The binder covers a mostly helical surface of a DUF309 domain-containing protein, where aromatic and aliphatic side chains lie among charged and polar ones. Loops add a pair of nearby polar and glycine residues at one point, and an aspartate and a phenylalanine at another.

The target sequence is: MVSDLVDPSEYESLYLAGIQKFNECDYYESHEVWEELWTEYRGPSRKFYQGLIQAAVALYHFGNGNIRGARKLHGSVHGYLEPYGAYYLGLHLNQFLDAFDECLKEVAASTEDFPKIDLDPETLPEIHLDPPPPTTSSAANE

The starting design, an 87-residue minibinder, is: MSEEIKKAFEEIKKEVETGEFGPYIKGLFSVVEKLFKGELTKKEALKAYDKVDSNDEQEDEDYEKYPKGFLPMIDKINILFRNIQNQ

Co-folded model of the target and the binder:
Amino acid sequence: MVSDLVDPSEYESLYLAGIQKFNECDYYESHEVWEELWTEYRGPSRKFYQGLIQAAVALYHFGNGNIRGARKLHGSVHGYLEPYGAYYLGLHLNQFLDAFDECLKEVAASTEDFPKIDLDPETLPEIHLDPPPPTTSSAANE
Amino acid sequence: MSEEIKKAFEEIKKEVETGEFGPYIKGLFSVVEKLFKGELTKKEALKAYDKVDSNDEQEDEDYEKYPKGFLPMIDKINILFRNIQNQ
């Protein structure tokens, strides 16, 4: 009841642009876009954006074979995002973190310094906001 | 030491020296450099690398202060270190 869905007109444009890059699996660009937003942002969502940046960075490291980097950031993503609860800025965080954890489960379980773990593209998390962002600016006032 | 590793080391060394990087990046590279020069054993280098890598506060501070090239350089240093370790 208290947790009404966010008004989708309130999504920051760089938030949406970073999501688009993230869903295209362009994690370097996704983090760059969200970093642009985060650098000047001083509101309550600052650590939320930082958690998303770290998630993109973890996947970037994983895709490049830097398993130690991915492993380290897997833990820090939880630290940044979990305080925001189950739903924040249109993102169902429990669902996102479950998908993120599944993708990185071998990385998170690894204890070797340089394990050989390949990223499985079929397990990559996606971000789909609820409610979805507006697709047109001329919505009928009816 | 392979020619590919030597070339990668010299390129990364130049980038670290000419770029705007903080103590976290410089600390990681310093460990790899000592291993490359034979000043640390592989085991000693792993321990030293882990010590720098575990300093989350310094990492966060460096990312905020020196964000340009930070993520690519982390990967370049990690891959170089792995390749030297696996020789």

All structures here are computed, and every effect on binding is a judgment drawn from the modelled interface, not a measurement. Each step applies one or more mutations to the working design, the best found up to that point.

The first step mutates isoleucine 74 to valine in the binder's fifth helix, and predicted binding is essentially unchanged. Both side chains only graze the target's Asn66, so the lost methyl group probably contributes little. Ile74 stays.

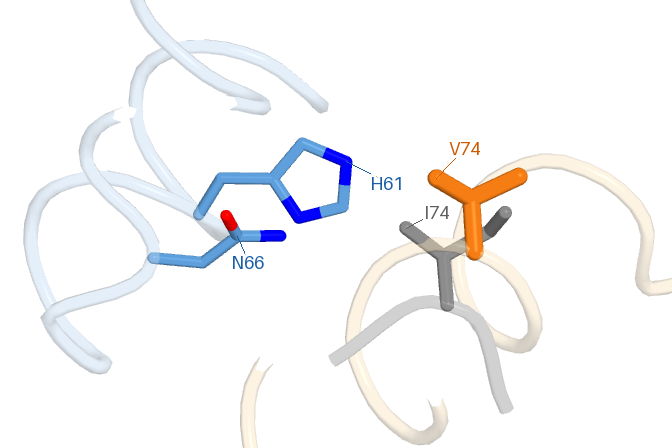
Isoleucine 74 to valine near the target's His61 and Asn66, with the old side chain gray, the new one orange and target residues blue. In every panel, a dashed line is a polar contact in that particular model; the description keeps to bonds found in a majority of the models.

With arginine 82 to tyrosine, also in the fifth helix, the modelled interface holds steady. Arginine hydrogen-bonds to the backbone of the target's Gly65 and rests against Phe114. Tyrosine gives up that bond but lies against Phe114 and Lys116, a trade that may roughly balance. The mutation is not kept.

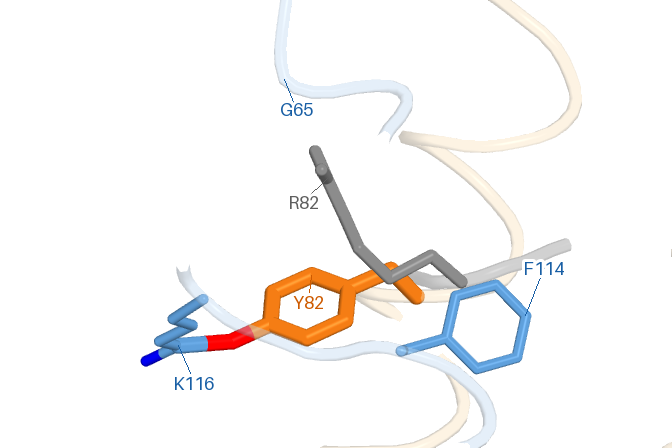
Arginine 82 to tyrosine, with the target's Gly65, Phe114 and Lys116.

Aspartate 75 to proline, together with phenylalanine 81 to leucine, makes no appreciable difference to predicted binding. Proline still touches the target's His61 and Asn66, but loses the contact with Tyr60 and the hydrogen bonds to His61, Asn64 and Asn66. Leucine remains against the target's Phe114. The contacts do not explain why losing these bonds costs so little. Neither mutation is adopted.

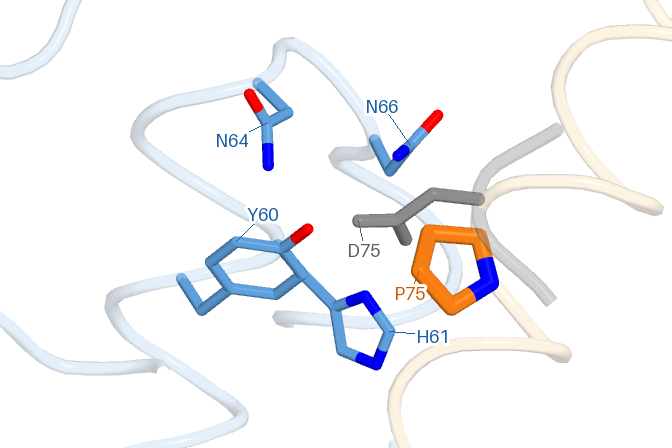
Aspartate 75 to proline, with the target's Tyr60, His61, Asn64 and Asn66.

Combining aspartate 50 to serine with proline 72 to phenylalanine is predicted to diminish binding. In the third helix, serine replaces a salt bridge to the target's Arg68 with a hydrogen bond. Phenylalanine extends proline's contact with the target's Tyr28 to His31, Val57 and Tyr60, while the binder's Asp75 loses its bond to Asn64. The lost charge or the bulky ring could be responsible, and both are discarded.

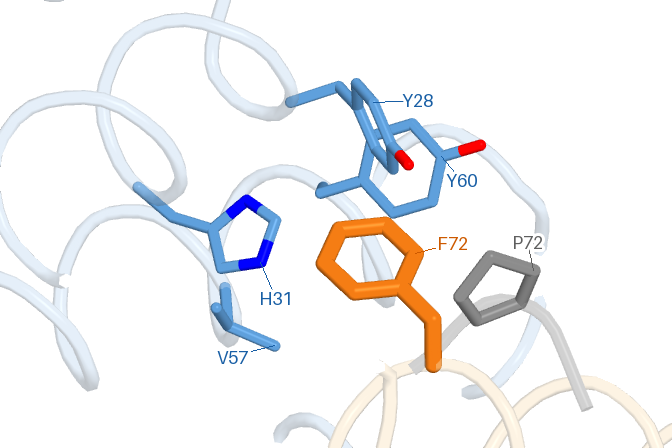
Proline 72 to phenylalanine, with the target's Tyr28, His31, Val57 and Tyr60.

The next step pairs tyrosine 49 to glutamine with glutamate 59 to tyrosine, and the modelled interface deteriorates. Position 49 only brushes the target's Arg68 in either form. In the fourth helix, Tyr59 lies against the target's Lys72 and Leu73 in place of a salt bridge to Lys72, and the binder's Asp53 loses its own bridge to that lysine. Weaker charge pairing is a plausible cause, and the working design stands.

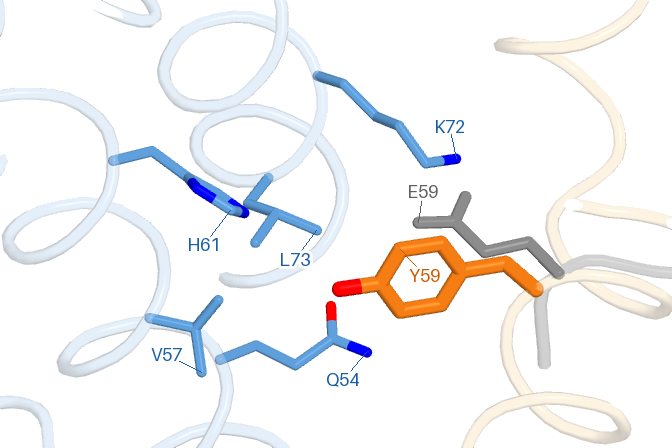
Glutamate 59 to tyrosine, with target residues including Lys72 and Leu73.

Leucine 46 to lysine, made alongside arginine 82 to tyrosine, leaves predicted binding about where it was. Leucine rests on the target's Asp113; lysine forms a salt bridge with it but also approaches the positive Arg68, so attraction and repulsion may cancel. Tyr82 again keeps the target's Phe114 and loses the Gly65 bond. The pair is set aside.

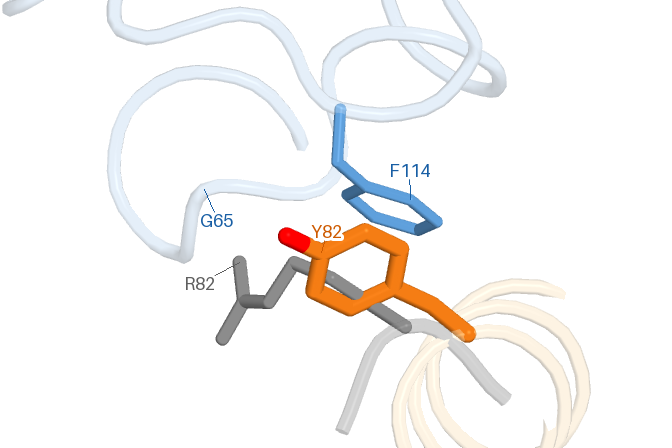
Arginine 82 to tyrosine, with the target's Gly65 and Phe114.

Proline 72 to isoleucine with asparagine 78 to glutamate is predicted to boost binding greatly. Isoleucine reaches the target's His31 and Tyr60 as well as Tyr28, offering these rings a nonpolar surface with less bulk than phenylalanine. Glutamate retains the contact with the target's Asn66 and adds a salt bridge to Arg68. Either or both could account for the gain, and both enter the working design.

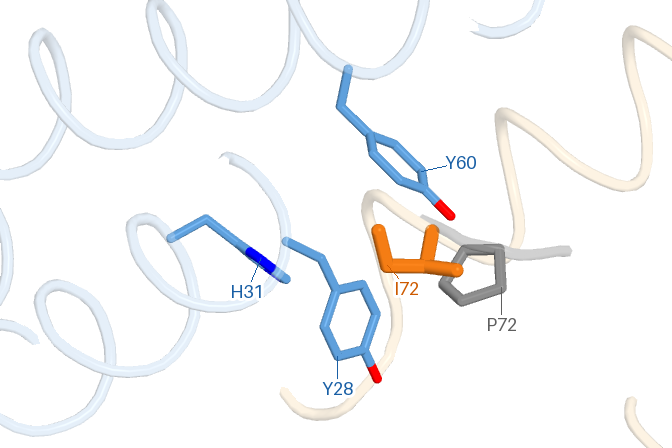
Proline 72 to isoleucine, with the target's Tyr28, His31 and Tyr60.

After arginine 82 to lysine, the modelled interface improves. Lysine, like arginine, bonds to the backbone of the target's Gly65 and lies against Phe114, so the contacts offer no clear reason for the gain. Lys82 is carried forward.

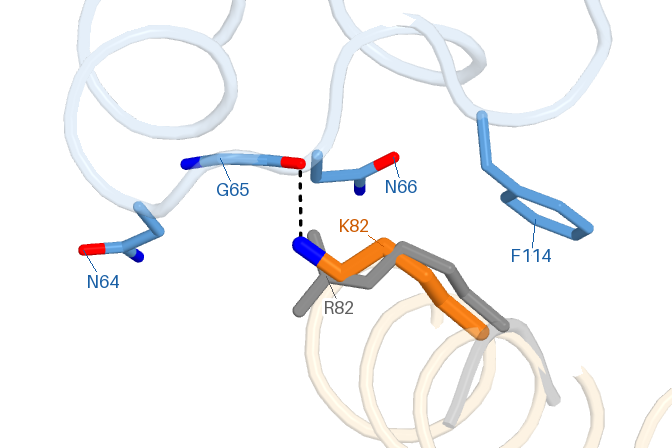
Arginine 82 to lysine, with the target's Asn64, Gly65, Asn66 and Phe114.

Leucine 71 to isoleucine plus glutamate 78 to glutamine is predicted to diminish binding sharply. Isoleucine sits on the target's Val57, as leucine does. Glutamine hydrogen-bonds to the target's Asn66 but loses the salt bridge to Arg68, and the binder's Ile79 slips away from Asn66. The missing charge is one candidate, though isoleucine's branching near the backbone may also fit poorly. Leu71 and Glu78 remain.

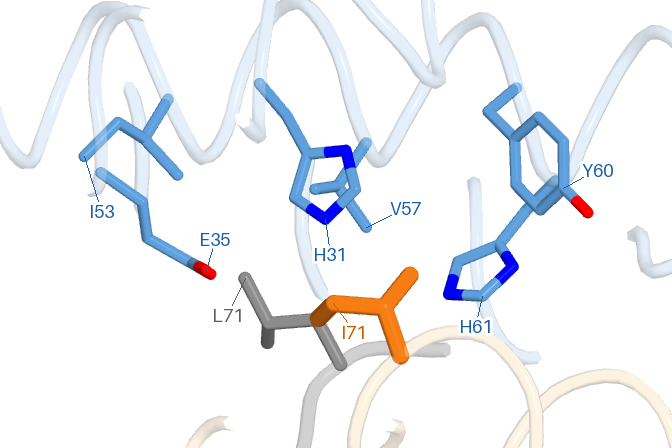
Leucine 71 to isoleucine, with target residues including Ile53, Val57 and Tyr60.

When tyrosine 63 to lysine is made in the fourth helix, the modelled interface deteriorates severely. Tyrosine hydrogen-bonds to the target's Glu35 and fits against Glu35, Trp38 and Gln50, whereas lysine makes only glancing contact with Gln54. A flexible charged chain apparently cannot replace a broad ring with a well-placed hydroxyl. Tyr63 is retained.

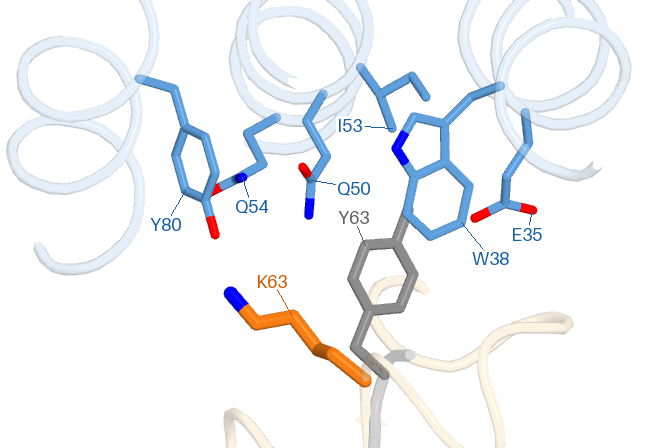
Tyrosine 63 to lysine, with target residues including Glu35, Trp38, Gln50 and Gln54.

Glutamate 59 to alanine has no clear effect on predicted binding. The salt bridge to the target's Lys72 disappears, and alanine makes no lasting contact. The binder's Asp53 and Asp56 also pair with this lysine, which may make Glu59 dispensable. The earlier decline with Tyr59 therefore probably involves more than this bridge. The working design keeps its glutamate.

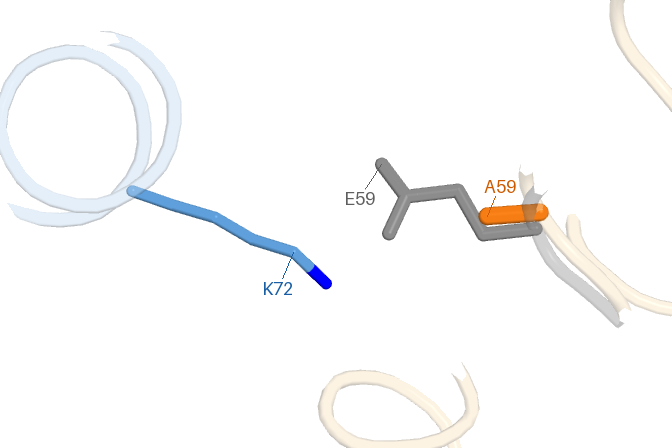
Glutamate 59 to alanine, with the target's Lys72.

Together, leucine 71 to tyrosine and lysine 82 to methionine are predicted to boost binding. Tyrosine preserves the contact with the target's Val57, reaches Leu73 and hydrogen-bonds to Gln54, suiting a site that is partly nonpolar and partly polar. Methionine gives up the bond to the target's Gly65 but lays a flexible nonpolar chain against Phe114. Their separate contributions are unknown, and both join the working design.

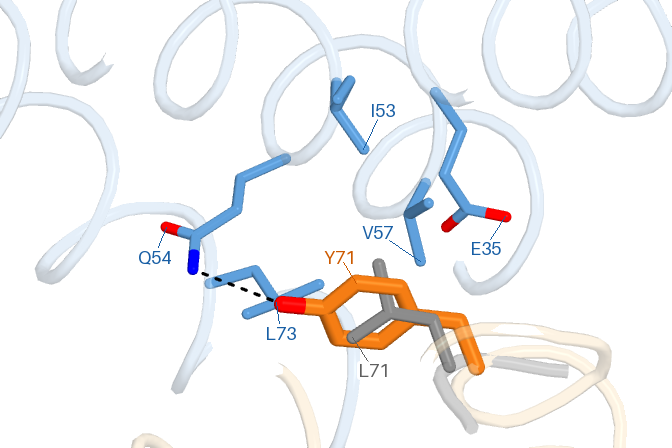
Leucine 71 to tyrosine, with target residues including Gln54, Val57 and Leu73.

The modelled interface responds to glutamate 59 to proline and methionine 82 to isoleucine by deteriorating. Proline loses the bridge to the target's Lys72, and the binder's Tyr24 loses its hydrogen bond to the same residue, although Asp60 gains one to the target's Tyr80. Isoleucine still meets Phe114. Since alanine is tolerated at 59, proline's strain on the helix or isoleucine's shape seems a likelier cause than lost charge. Neither is kept.

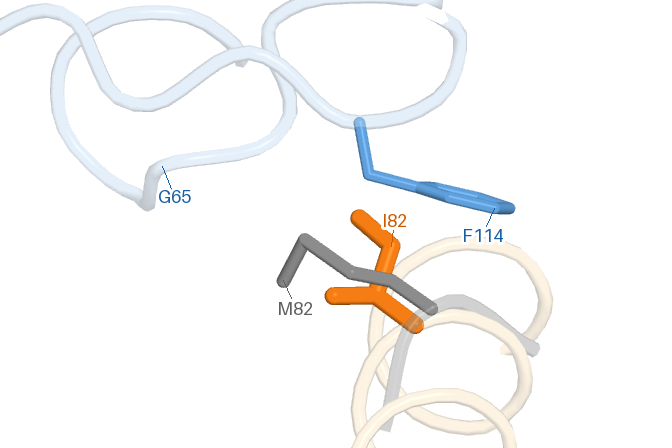
Methionine 82 to isoleucine, with the target's Gly65 and Phe114.

Leucine 46 to tryptophan with methionine 82 to valine brings a large predicted drop in binding. Tryptophan adds the target's Arg68 to leucine's contacts with Asp113 and Phe114, and valine still touches Phe114. No lost contact explains the result, though the large ring may crowd Arg68, or the short, branched valine may cover Phe114 less well. The working design is unaltered.

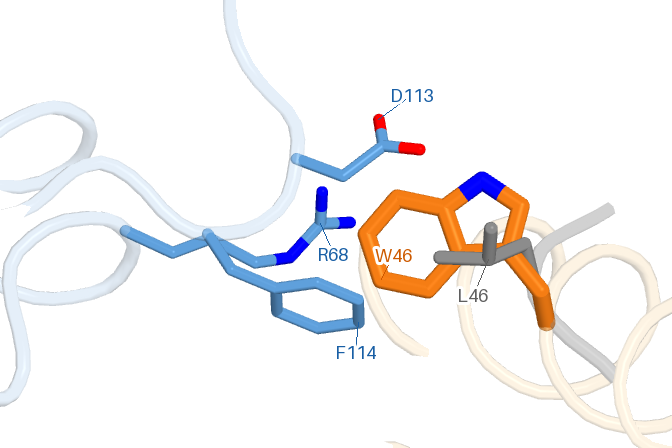
Leucine 46 to tryptophan, with the target's Arg68, Asp113 and Phe114.

Aspartate 60 to glutamate and glutamate 64 to tyrosine, both in the fourth helix, leave the modelled interface about level. The longer Glu60 hydrogen-bonds to the target's Tyr80, which aspartate hardly reaches. Tyr64 stays on the target's Trp38 but exchanges a salt bridge to Arg46 for packing and a hydrogen bond with Gln50. Gains and losses may offset each other, and the pair is not adopted.

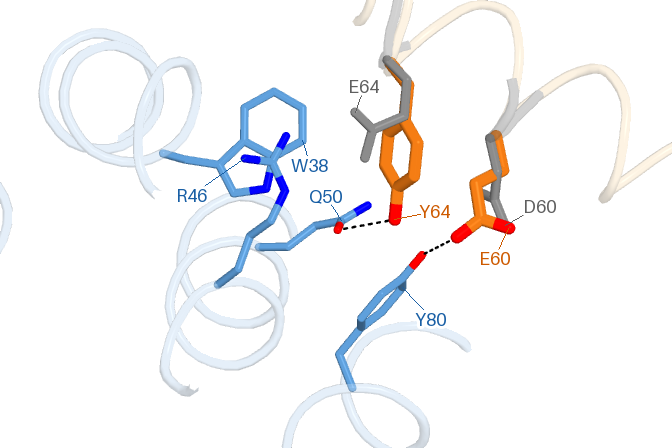
Glutamate 64 to tyrosine and aspartate 60 to glutamate, with the target's Trp38, Arg46, Gln50 and Tyr80.

Glutamate 59 to proline, this time with aspartate 75 to methionine, is predicted to diminish binding greatly. Proline again loses the bridge to the target's Lys72. Methionine lies against the target's Tyr28, Val57, Tyr60 and His61 but abandons the bonds to His61, Asn64 and Asn66. The binder shifts on the target, its Asp53 losing the Arg68 bridge and its Tyr63 the Glu35 bond. Because an earlier variant tolerates losing Asp75's bonds, methionine's bulk or the proline may matter more. Both mutations are dropped.

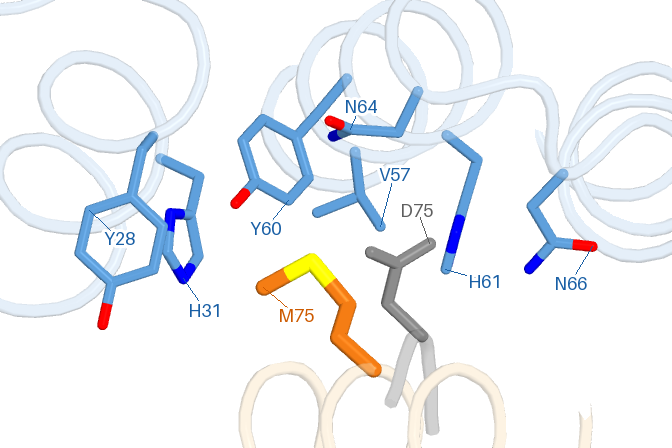
Aspartate 75 to methionine, with target residues including Tyr60, His61, Asn64 and Asn66.

The best design overall carries Tyr71, Ile72, Glu78 and Met82, all in the fifth helix. Its interface is modelled with confidence, and it is predicted to bind far better than the starting design.

Its sequence is: MSEEIKKAFEEIKKEVETGEFGPYIKGLFSVVEKLFKGELTKKEALKAYDKVDSNDEQEDEDYEKYPKGFYIMIDKIEILFMNIQNQ

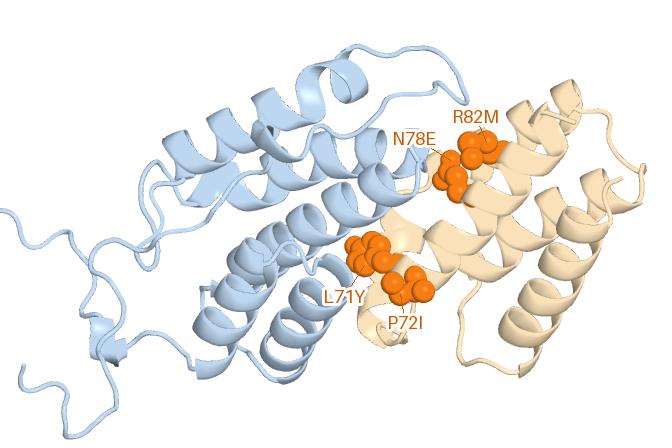
The final complex, with the target pale blue, the binder pale orange and side chains that differ from the start as orange spheres.

The predictions favor a binder with tyrosine at 63, against the target's Glu35 and Trp38, and tyrosine at 71, spanning the target's Gln54, Val57 and Leu73. They favor a medium-sized nonpolar residue at 72 for the target's Tyr28, His31 and Tyr60, and a long, unbranched chain at 82 for Phe114. Acidic binder residues at 50, 53 and 56 suit the target's Arg68 and Lys72. Glutamate is also preferred at 78, although its bridge to Arg68 is absent from the final model. The binder's Asp75 fits the polar patch of His61, Asn64 and Asn66, while positions 60, 64 and 74 tolerate the changes tried.

The clearest thing to avoid is lysine in place of Tyr63. On the weaker evidence of paired mutations, the predictions also disfavor proline or tyrosine at 59, great bulk at 46 or 72, methionine at 75, branching near the backbone at 71 or 82, and loss of negative charge at 50 or 78.